A lone histidine sits in a loop among arginine-rich helices, marking the site this antibody Fv addresses on an XRE family transcriptional regulator from Burkholderiaceae. Every structure and binding effect here is predicted by computation, and none is measured in a laboratory.

Target sequence: MERHNRCFGRVLRRLRRDMHLSQKDLAVHAGVDRTYISLLELGRRSPTLESIVALAAALKIPLSRLFAELEVEIARDVD

Starting Fv: VH: QVQLVQSGAEVKETGESLNISCKVSGNSLNTVSFSWVRQMPGNGLEWMGRINLEYLHTNYRPSFQGHVTISADKSTSTAYLQWRSLKASDTAMYYCAREARIEIEENDVIVVTDIWGQGTMVTVSS VL: EIVMTQSPLTLPVTPGAPASISCRSSQSLLDDDGDNLLDWYLQKPGQSPQLLIYLASNRASGVPDRFSGSGSGTDFTLKISRVEAEDVGVYYCMQHSKNVDFGQGTRLEIK

In silico complex, binder last:
């Protein structure tokens, strides 16, 4: 399981919960399947650029802030 | 050690504007959002809406949409509840409550409404 | 808007006796993560609400172990194993699955 996919999954889950969204709610808003959200949060799927943009829009946060959160998470993670 | 401190009681007349506040005293690190809750005299709790402190997104109970405004100042960790024109039916106790991140497992957190302010009594006379 | 129904609305209890409060929701509160998004609060006379139980069954910090919560989906229960005088007040269940809704409250009284 790639380190960056694991970090992205943790960031996505944290932001989703901060916004009071279920995986289903986020999936509906982002136009993807709930299973896809679940796999991303578990770090078992690499997000596409299109998916990252859609997820940021669904969370109502700037794309730059999503990547800032990801950078912090990657810096915290140890191999 | 973390407390929510609300502004003092208000006595107003119908048609007047009002702004009441709720400030986090102490460490606000894990604070995610604030909710406002109304309790009319002799009645239960009624959620009015919430605001996310970081991104300032609001969610309103539909019955309160357009009747009150919820806002916040991130730099002071303060939430506000505002009326442009008070009605006699706005007479109530108003609580703020915060949602904070609580760790439930290693590297997993949830948000929980854990701390309530002392309340602000608003009395509106006709 | 999820309708939250508590019973009983008034609960007179002899000191030292157990108490049980029911809360039912019009929709399942079980989320995709397996958490029941249902919390319990106590509002003592003249005080603001305080958190007792979060996510159906977890006691908040400082809450005595005589308080317990159980249930899943649409049916939830708060139990007090031995009621004490300080437990007097109104108990509310609260869902936070879709926005927030409170039950109508259960007033616990010493008889």
């Amino acid at each position: 399981m790639e380190r960056h996919n694991r970090c992205f999954g943790r960031v996505l889950r944290r932001l989703r919960r901060d916004m009071h969204l279920s995986q289903k709610d986020l999936a509906v808003h982002a136009g993807v399947d709930r299973t896809y959200i679940s796999l991303l949060e578990l770090g078992r799927r690499s997000p596409t650029l299109e998916s990252i943009v859609a997820l940021a829009a669904a969370l109502k946060i700037p794309l730059s802030r999503l990547f800032a959160e990801l950078e912090v998470e990657i810096a915290r993670d140890v191999d | 050690q973390v407390q929510l401190v609300q502004s003092g009681a208000e006595v107003k007349e119908t048609g007047e504007s009002l702004n009441i506040s709720c400030k986090v005293s102490g460490n606000s690190l894990n604070t995610v959002s604030f909710s406002w809750v109304r309790q009319m005299p002799g009645n239960g709790l009624e959620w009015m809406g919430r605001i996310n402190l970081e991104y300032l997104h609001t969610n309103y109970r539909p019955s309160f949409q357009g009747h009150v405004t919820i806002s916040a100042d991130k730099s002071t960790s303060t939430a506000y509840l505002q009326w442009r024109s008070l009605k006699a039916s706005d007479t109530a106790m108003y609580y703020c409550a915060r949602e904070a991140r609580i760790e439930i497992e290693e590297n997993d957190v949830i948000v929980v409404t854990d701390i309530w302010g002392q309340g602000t009594m608003v009395t509106v006379s006709s | 808007e999820i309708v939250m129904t508590q019973s009983p609305l008034t609960l007179p209890v002899t000191p030292g006796a157990p108490a049980s409060i029911s809360c039912r929701s019009s929709q399942s509160l079980l989320d995709d993560d397996g958490d029941n998004l249902l919390d319990w609060y106590l509002q003592k006379p003249g005080q603001s609400p305080q958190l007792l139980i979060y996510l159906a069954s977890n006691r908040a910090s400082g809450v005595p172990d005589r308080f317990s919560g159980s249930g899943s989906g649409t049916d939830f229960t708060l139990k007090i194993s031995r009621v004490e005088a300080e437990d007097v007040g109104v108990y509310y269940c609260m869902q936070h699955s879709k926005n927030v809704d409170f039950g109508q409250g259960t007033r616990l009284e010493i008889k």

Heavy-chain residues carry the prefix H:, light-chain residues L:, and target residues none. Numbering runs sequentially along each chain. Each step modifies the running best and is compared with it.

Q: What does H:E105S do in CDR-H3?

A: Computed binding goes up, and this becomes the running best. Neither glutamate nor serine makes steady contact with the target. Elsewhere, H:Arg50 gains a hydrogen bond to His20, so any benefit is probably indirect.

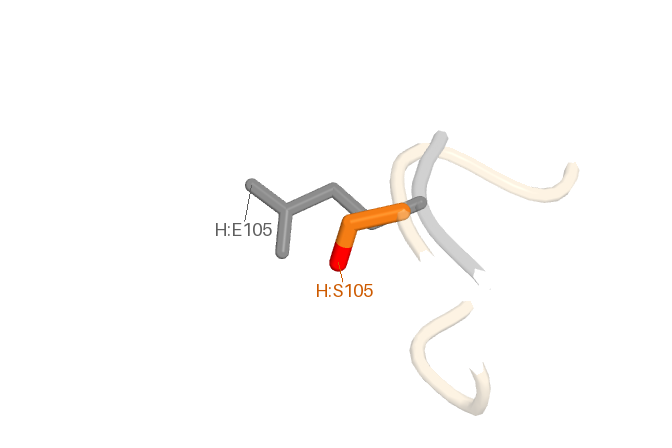
H:E105S has no target residue near enough to draw; close-ups show old side chains in gray, new ones in orange and target residues in blue. Here and below, any dashes link polar atoms that lie close in one sampled model; the text counts only contacts that most of the models share.

Q: How does H:R50N/H:N107L fare, spanning CDR-H2 and CDR-H3?

A: It ranks far worse, and no reliable pose emerges. H:Arg50 lies against His20 and hydrogen-bonds to it, whereas H:Asn107 only grazes Arg10. A shorter asparagine may fail to reach the histidine, though the leucine could share the blame.

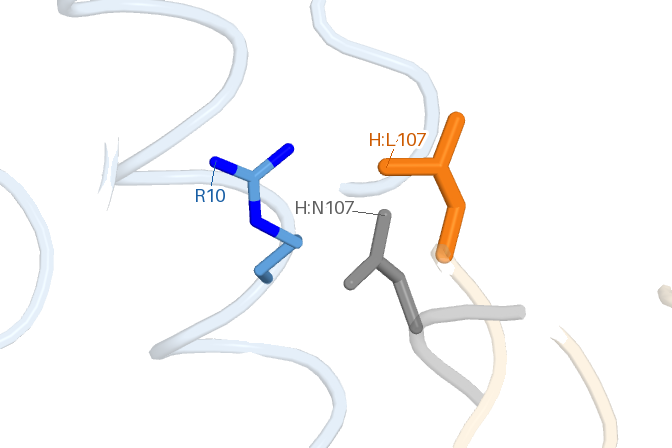
H:N107L is shown with Arg10.

Q: And H:N52A/H:E99Y/H:D108E, in the same two loops?

A: The variant is expected to be a much weaker binder, and it docks differently. H:Asn52 only brushes Asp18 and Met19, but H:Glu99 hydrogen-bonds to His20, and H:Asp108 forms salt bridges with Arg13 and Arg17. In the new pose, H:Tyr99 rests on Val28, H:Ala52 skims the stretch from Val28 to Gly31, and H:Glu108 has no steady partner. Losing those polar anchors may explain the move.

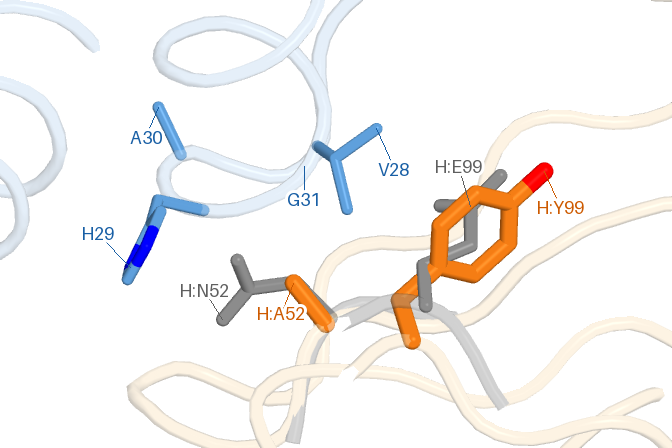
H:N52A/H:E99Y appears with Val28, His29, Ala30 and Gly31, the old binder overlaid on the new pose.

Q: What happens when L:D32Q removes a charge from CDR-L1?

A: It scores below the running best. The aspartate hydrogen-bonds to the backbone of Gln23 and Lys24 and leans on Gln23, while glutamine merely rests against Arg34. A carboxylate probably suits these backbone groups better than a neutral amide does.

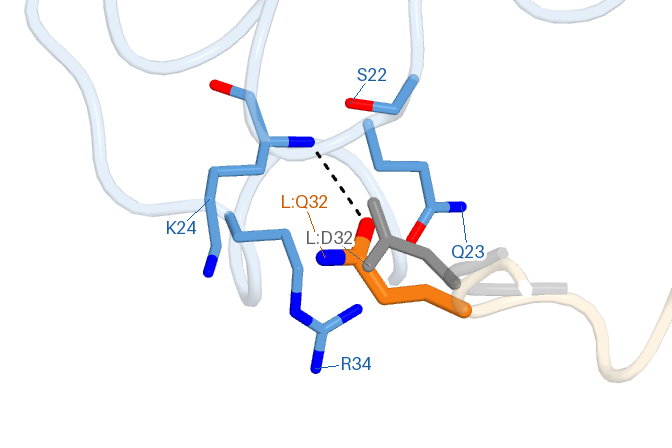
L:D32Q is shown with Ser22, Gln23, Lys24 and Arg34.

Q: What about H:Y55L in CDR-H2, joined by L:D32F/L:D33E in CDR-L1?

A: The set is predicted to be severely damaging, leaving the pose uncertain. H:Tyr55 covers Met19, Ile61, Pro62 and Arg65, a broad surface for leucine to fill. Phenylalanine cannot make the backbone hydrogen bonds of L:Asp32, and lengthening L:Asp33 may disturb its salt bridges with Arg13, Arg16 and Arg17. Any of these could be responsible.

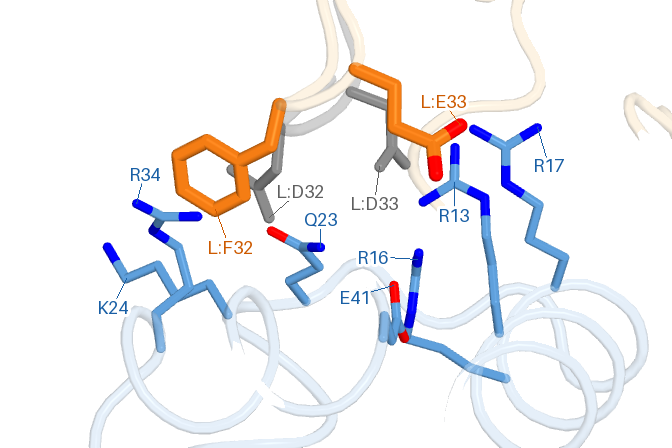
L:D32F/L:D33E is overlaid on the earlier pose, near Arg13, Arg16, Arg17, Gln23, Lys24 and Arg34.

Q: Where does H:S33F/H:N107Y/H:I110L, in CDR-H1 and CDR-H3, leave us?

A: Computed binding falls steeply, with no dependable pose. H:Ser33 and H:Asn107 lie at the fringes of His20 and Arg10 respectively, and H:Ile110 presses against Arg17. The new rings may crowd the interface, or leucine may fit the arginine poorly.

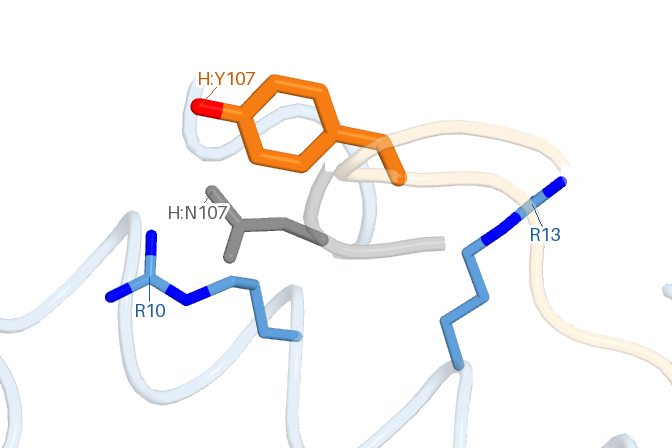
H:N107Y is overlaid on the earlier pose, beside Arg10 and Arg13.

Q: How does H:Y55L behave alongside H:N107K/H:D108E in CDR-H3?

A: This variant scores far below the running best and cannot be placed reliably. The ring over Met19 and Ile61 is gone, lysine brings positive charge near Arg10, and glutamate lengthens the acid that pairs with Arg13 and Arg17. Each is a plausible cost, but none is isolated.

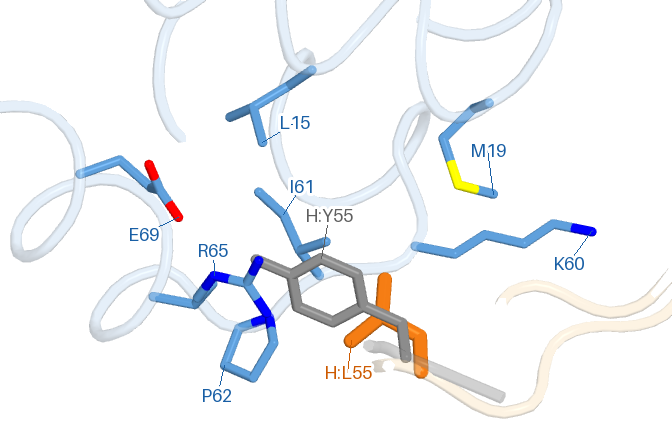
H:Y55L is shown with Met19, Ile61, Pro62 and Arg65.

Q: What comes of H:N52H/H:L56G/H:N107G, across CDR-H2 and CDR-H3?

A: The trio is predicted to be tolerated, ranking about level, so the running best stays. H:His52 settles against Met19, which asparagine only brushes. H:56 has no steady contact either way, and H:107 still just grazes Arg10. Although H:Val109 now meets Arg14, the added packing brings no net gain.

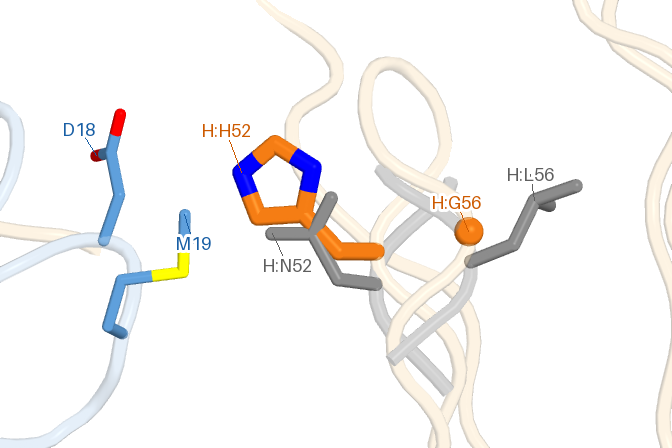
H:N52H/H:L56G is shown with Asp18 and Met19.

Q: What follows from pairing H:D108E in CDR-H3 with L:D33W in CDR-L1?

A: A far weaker binder is expected, with no trustworthy pose. Both aspartates form salt bridges with Arg13 and Arg17, and L:Asp33 also reaches Arg16. Tryptophan trades charge for bulk, while glutamate keeps the charge but extends it. The arginine cluster may need short acids, though the two effects cannot be separated.

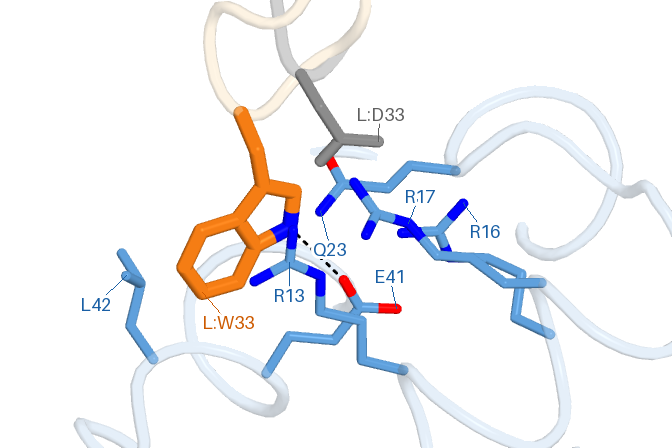
L:D33W is shown with Arg13, Arg16, Arg17 and Glu41.

Q: How does H:L56G/H:V109Y/L:D32E do, spread over CDR-H2, CDR-H3 and CDR-L1?

A: It ranks better, and all three substitutions are carried forward. H:Tyr109 keeps valine's main-chain hydrogen bond to Arg17, lies against Arg14, and adds hydrogen bonds to Asp18 and the Arg14 backbone. L:Glu32 preserves the bonds to the Gln23 and Lys24 backbone and also touches Arg34. H:Gly56 stays out of contact. Around His20, H:Ser33 gains a hydrogen bond as H:Glu99 loses one. The tyrosine's reach is an appealing explanation, but the credit belongs to the set.

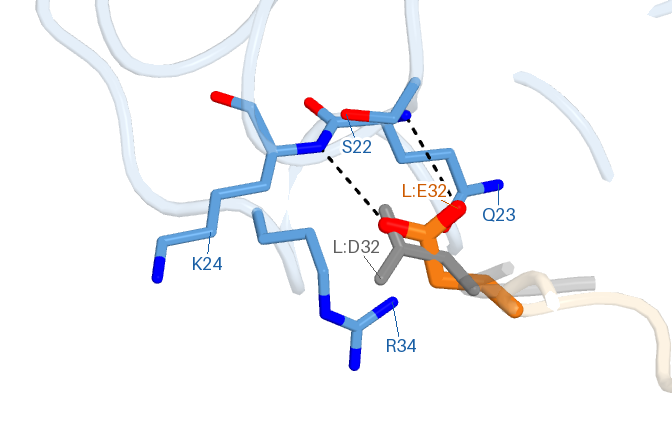
L:D32E is shown with Ser22, Gln23, Lys24 and Arg34.

Q: What if H:A100G/H:N107G in CDR-H3 accompanies the reversal L:E32D?

A: Computed binding goes down. Aspartate makes the same contacts as glutamate here, H:100 has no steady contact before or after, and H:107 loses only a faint touch on Arg10. These contacts explain little. The glycines may loosen CDR-H3, and L:Asp33 again sits near the like-charged Glu41.

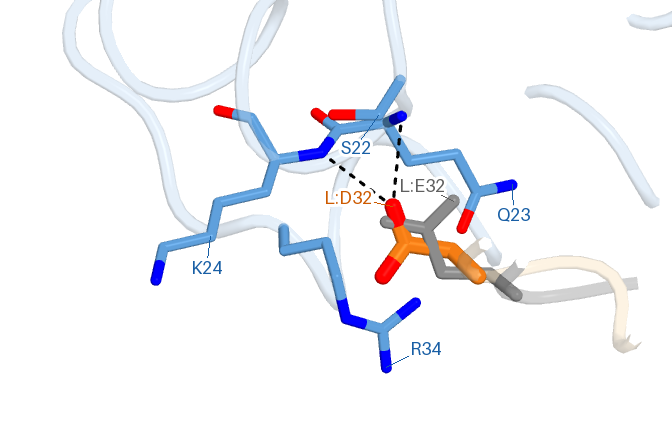
L:E32D is shown with Ser22, Gln23, Lys24 and Arg34.

Q: What does H:L53I/H:V111P bring to CDR-H2 and CDR-H3?

A: The pair is predicted to be advantageous and joins the running best. Neither residue at H:53 steadily touches the target. At H:111, valine rests on His20, whereas proline rests on Arg17. H:Glu99 recovers its hydrogen bond to His20 as H:Ser33 gives one up, H:Arg101 meets Arg14, and H:His57 meets Met19. Proline may steady the loop, though isoleucine could contribute too.

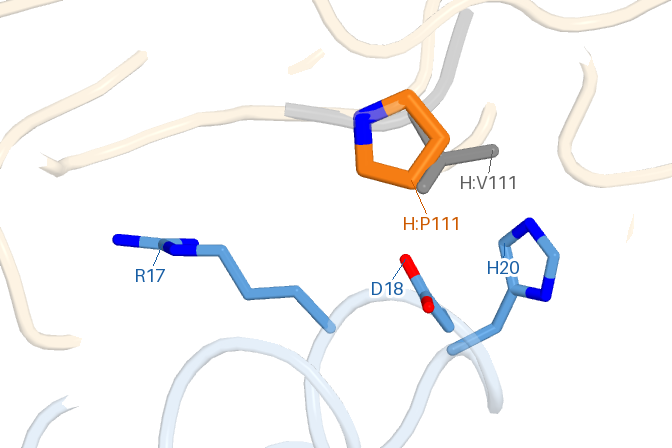
H:V111P is shown with Arg17, Asp18 and His20.

Q: How does H:Y55D/L:D33N fare, adding an acid to CDR-H2 and taking one from CDR-L1?

A: It ranks far worse, without a credible pose. H:Tyr55 covers Met19, Ile61 and Arg65 and by now hydrogen-bonds to Glu69. Aspartate would put a small charged group on this partly hydrophobic patch, near another acid. Meanwhile, asparagine cannot keep the salt bridges of L:Asp33 with Arg13 and Arg17. Both changes plausibly hurt.

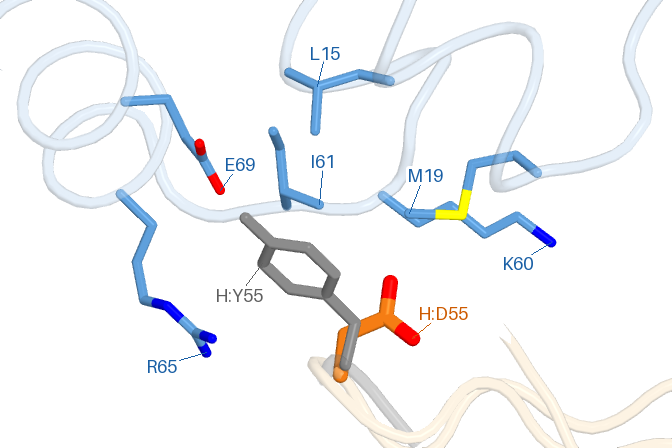
H:Y55D is overlaid on the earlier pose, near Met19, Ile61, Arg65 and Glu69.

Q: What does H:P111N do on its own in CDR-H3?

A: It is expected to be a weaker binder. Asparagine gains a hydrogen bond to Asp18 but gives up proline's packing against Arg17, and neighbouring H:Ile110 loses that contact too. H:Arg101 also sits close to the like-charged Arg14. Proline's shape and rigidity appear to be worth more than the new bond.

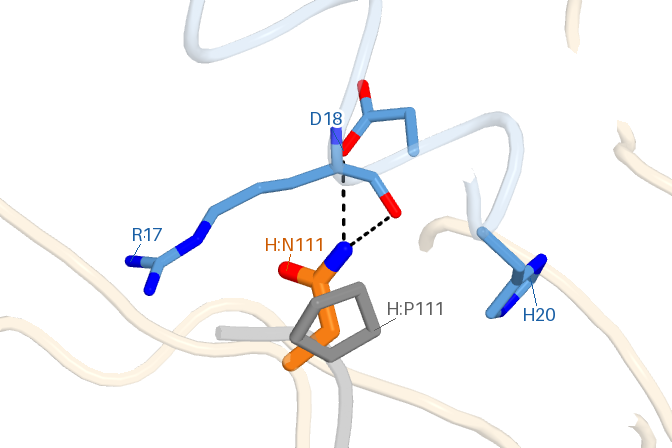
H:P111N is shown with Arg17, Asp18 and His20.

Q: And H:L29E/H:F34I/H:I102F, in CDR-H1 and CDR-H3?

A: Computed binding is essentially unchanged, and the set is not kept. None of these positions holds a steady target contact before or after, which may explain the tolerance. H:Tyr109 picks up contacts with Arg14 and Arg17, while H:Arg101 stops packing against Arg14.

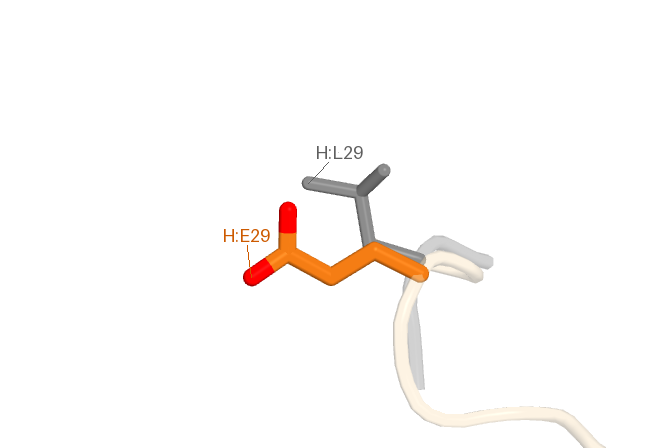
H:L29E has no target residue near enough to draw.

The overall best design carries H:L53I/H:L56G/H:E105S/H:V109Y/H:V111P/L:D32E. It ranks far better than the start, and its interface is predicted with confidence.

Final Fv: VH: QVQLVQSGAEVKETGESLNISCKVSGNSLNTVSFSWVRQMPGNGLEWMGRINIEYGHTNYRPSFQGHVTISADKSTSTAYLQWRSLKASDTAMYYCAREARIEISENDYIPVTDIWGQGTMVTVSS VL: EIVMTQSPLTLPVTPGAPASISCRSSQSLLDEDGDNLLDWYLQKPGQSPQLLIYLASNRASGVPDRFSGSGSGTDFTLKISRVEAEDVGVYYCMQHSKNVDFGQGTRLEIK

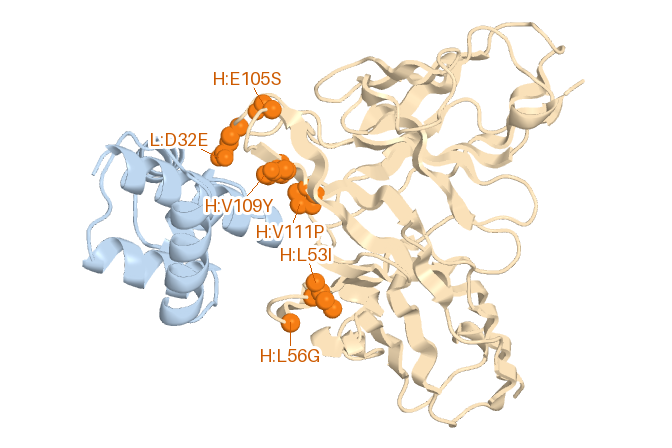
The final complex shows the target in pale blue, the binder in pale orange, and side chains that differ from the start as orange spheres.

So what does this target want from a binder? The predictions favor acids facing its arginines: aspartates at H:108 and L:33 for Arg13 and Arg17, supported by L:Asp31 at Arg17 and H:Glu54 at Arg65. They also favor a carboxylate at L:32 for the backbone of Gln23 and Lys24, with glutamate in the best design.

His20 is held by the hydrogen-bonding pair H:Arg50 and H:Glu99, and Asp18 pairs with H:Arg101. The patch around Met19 and Ile61 suits the broad ring of H:Tyr55, with H:His57 alongside at Lys60. Arg17 takes nonpolar packing from H:Ile110 and H:Pro111. H:Tyr109 belongs to a favored set, although only its main-chain bond to Arg17 persists in the final model.

The predictions argue against a neutral amide at L:32 and asparagine in place of H:Pro111. They also discourage replacing H:Tyr55, H:Asp108 or L:Asp33, even by swapping one acid for another, disturbing the His20 pair, or enlarging H:107. Every such variant ranks far worse, though each carries other substitutions, so the individual costs remain uncertain.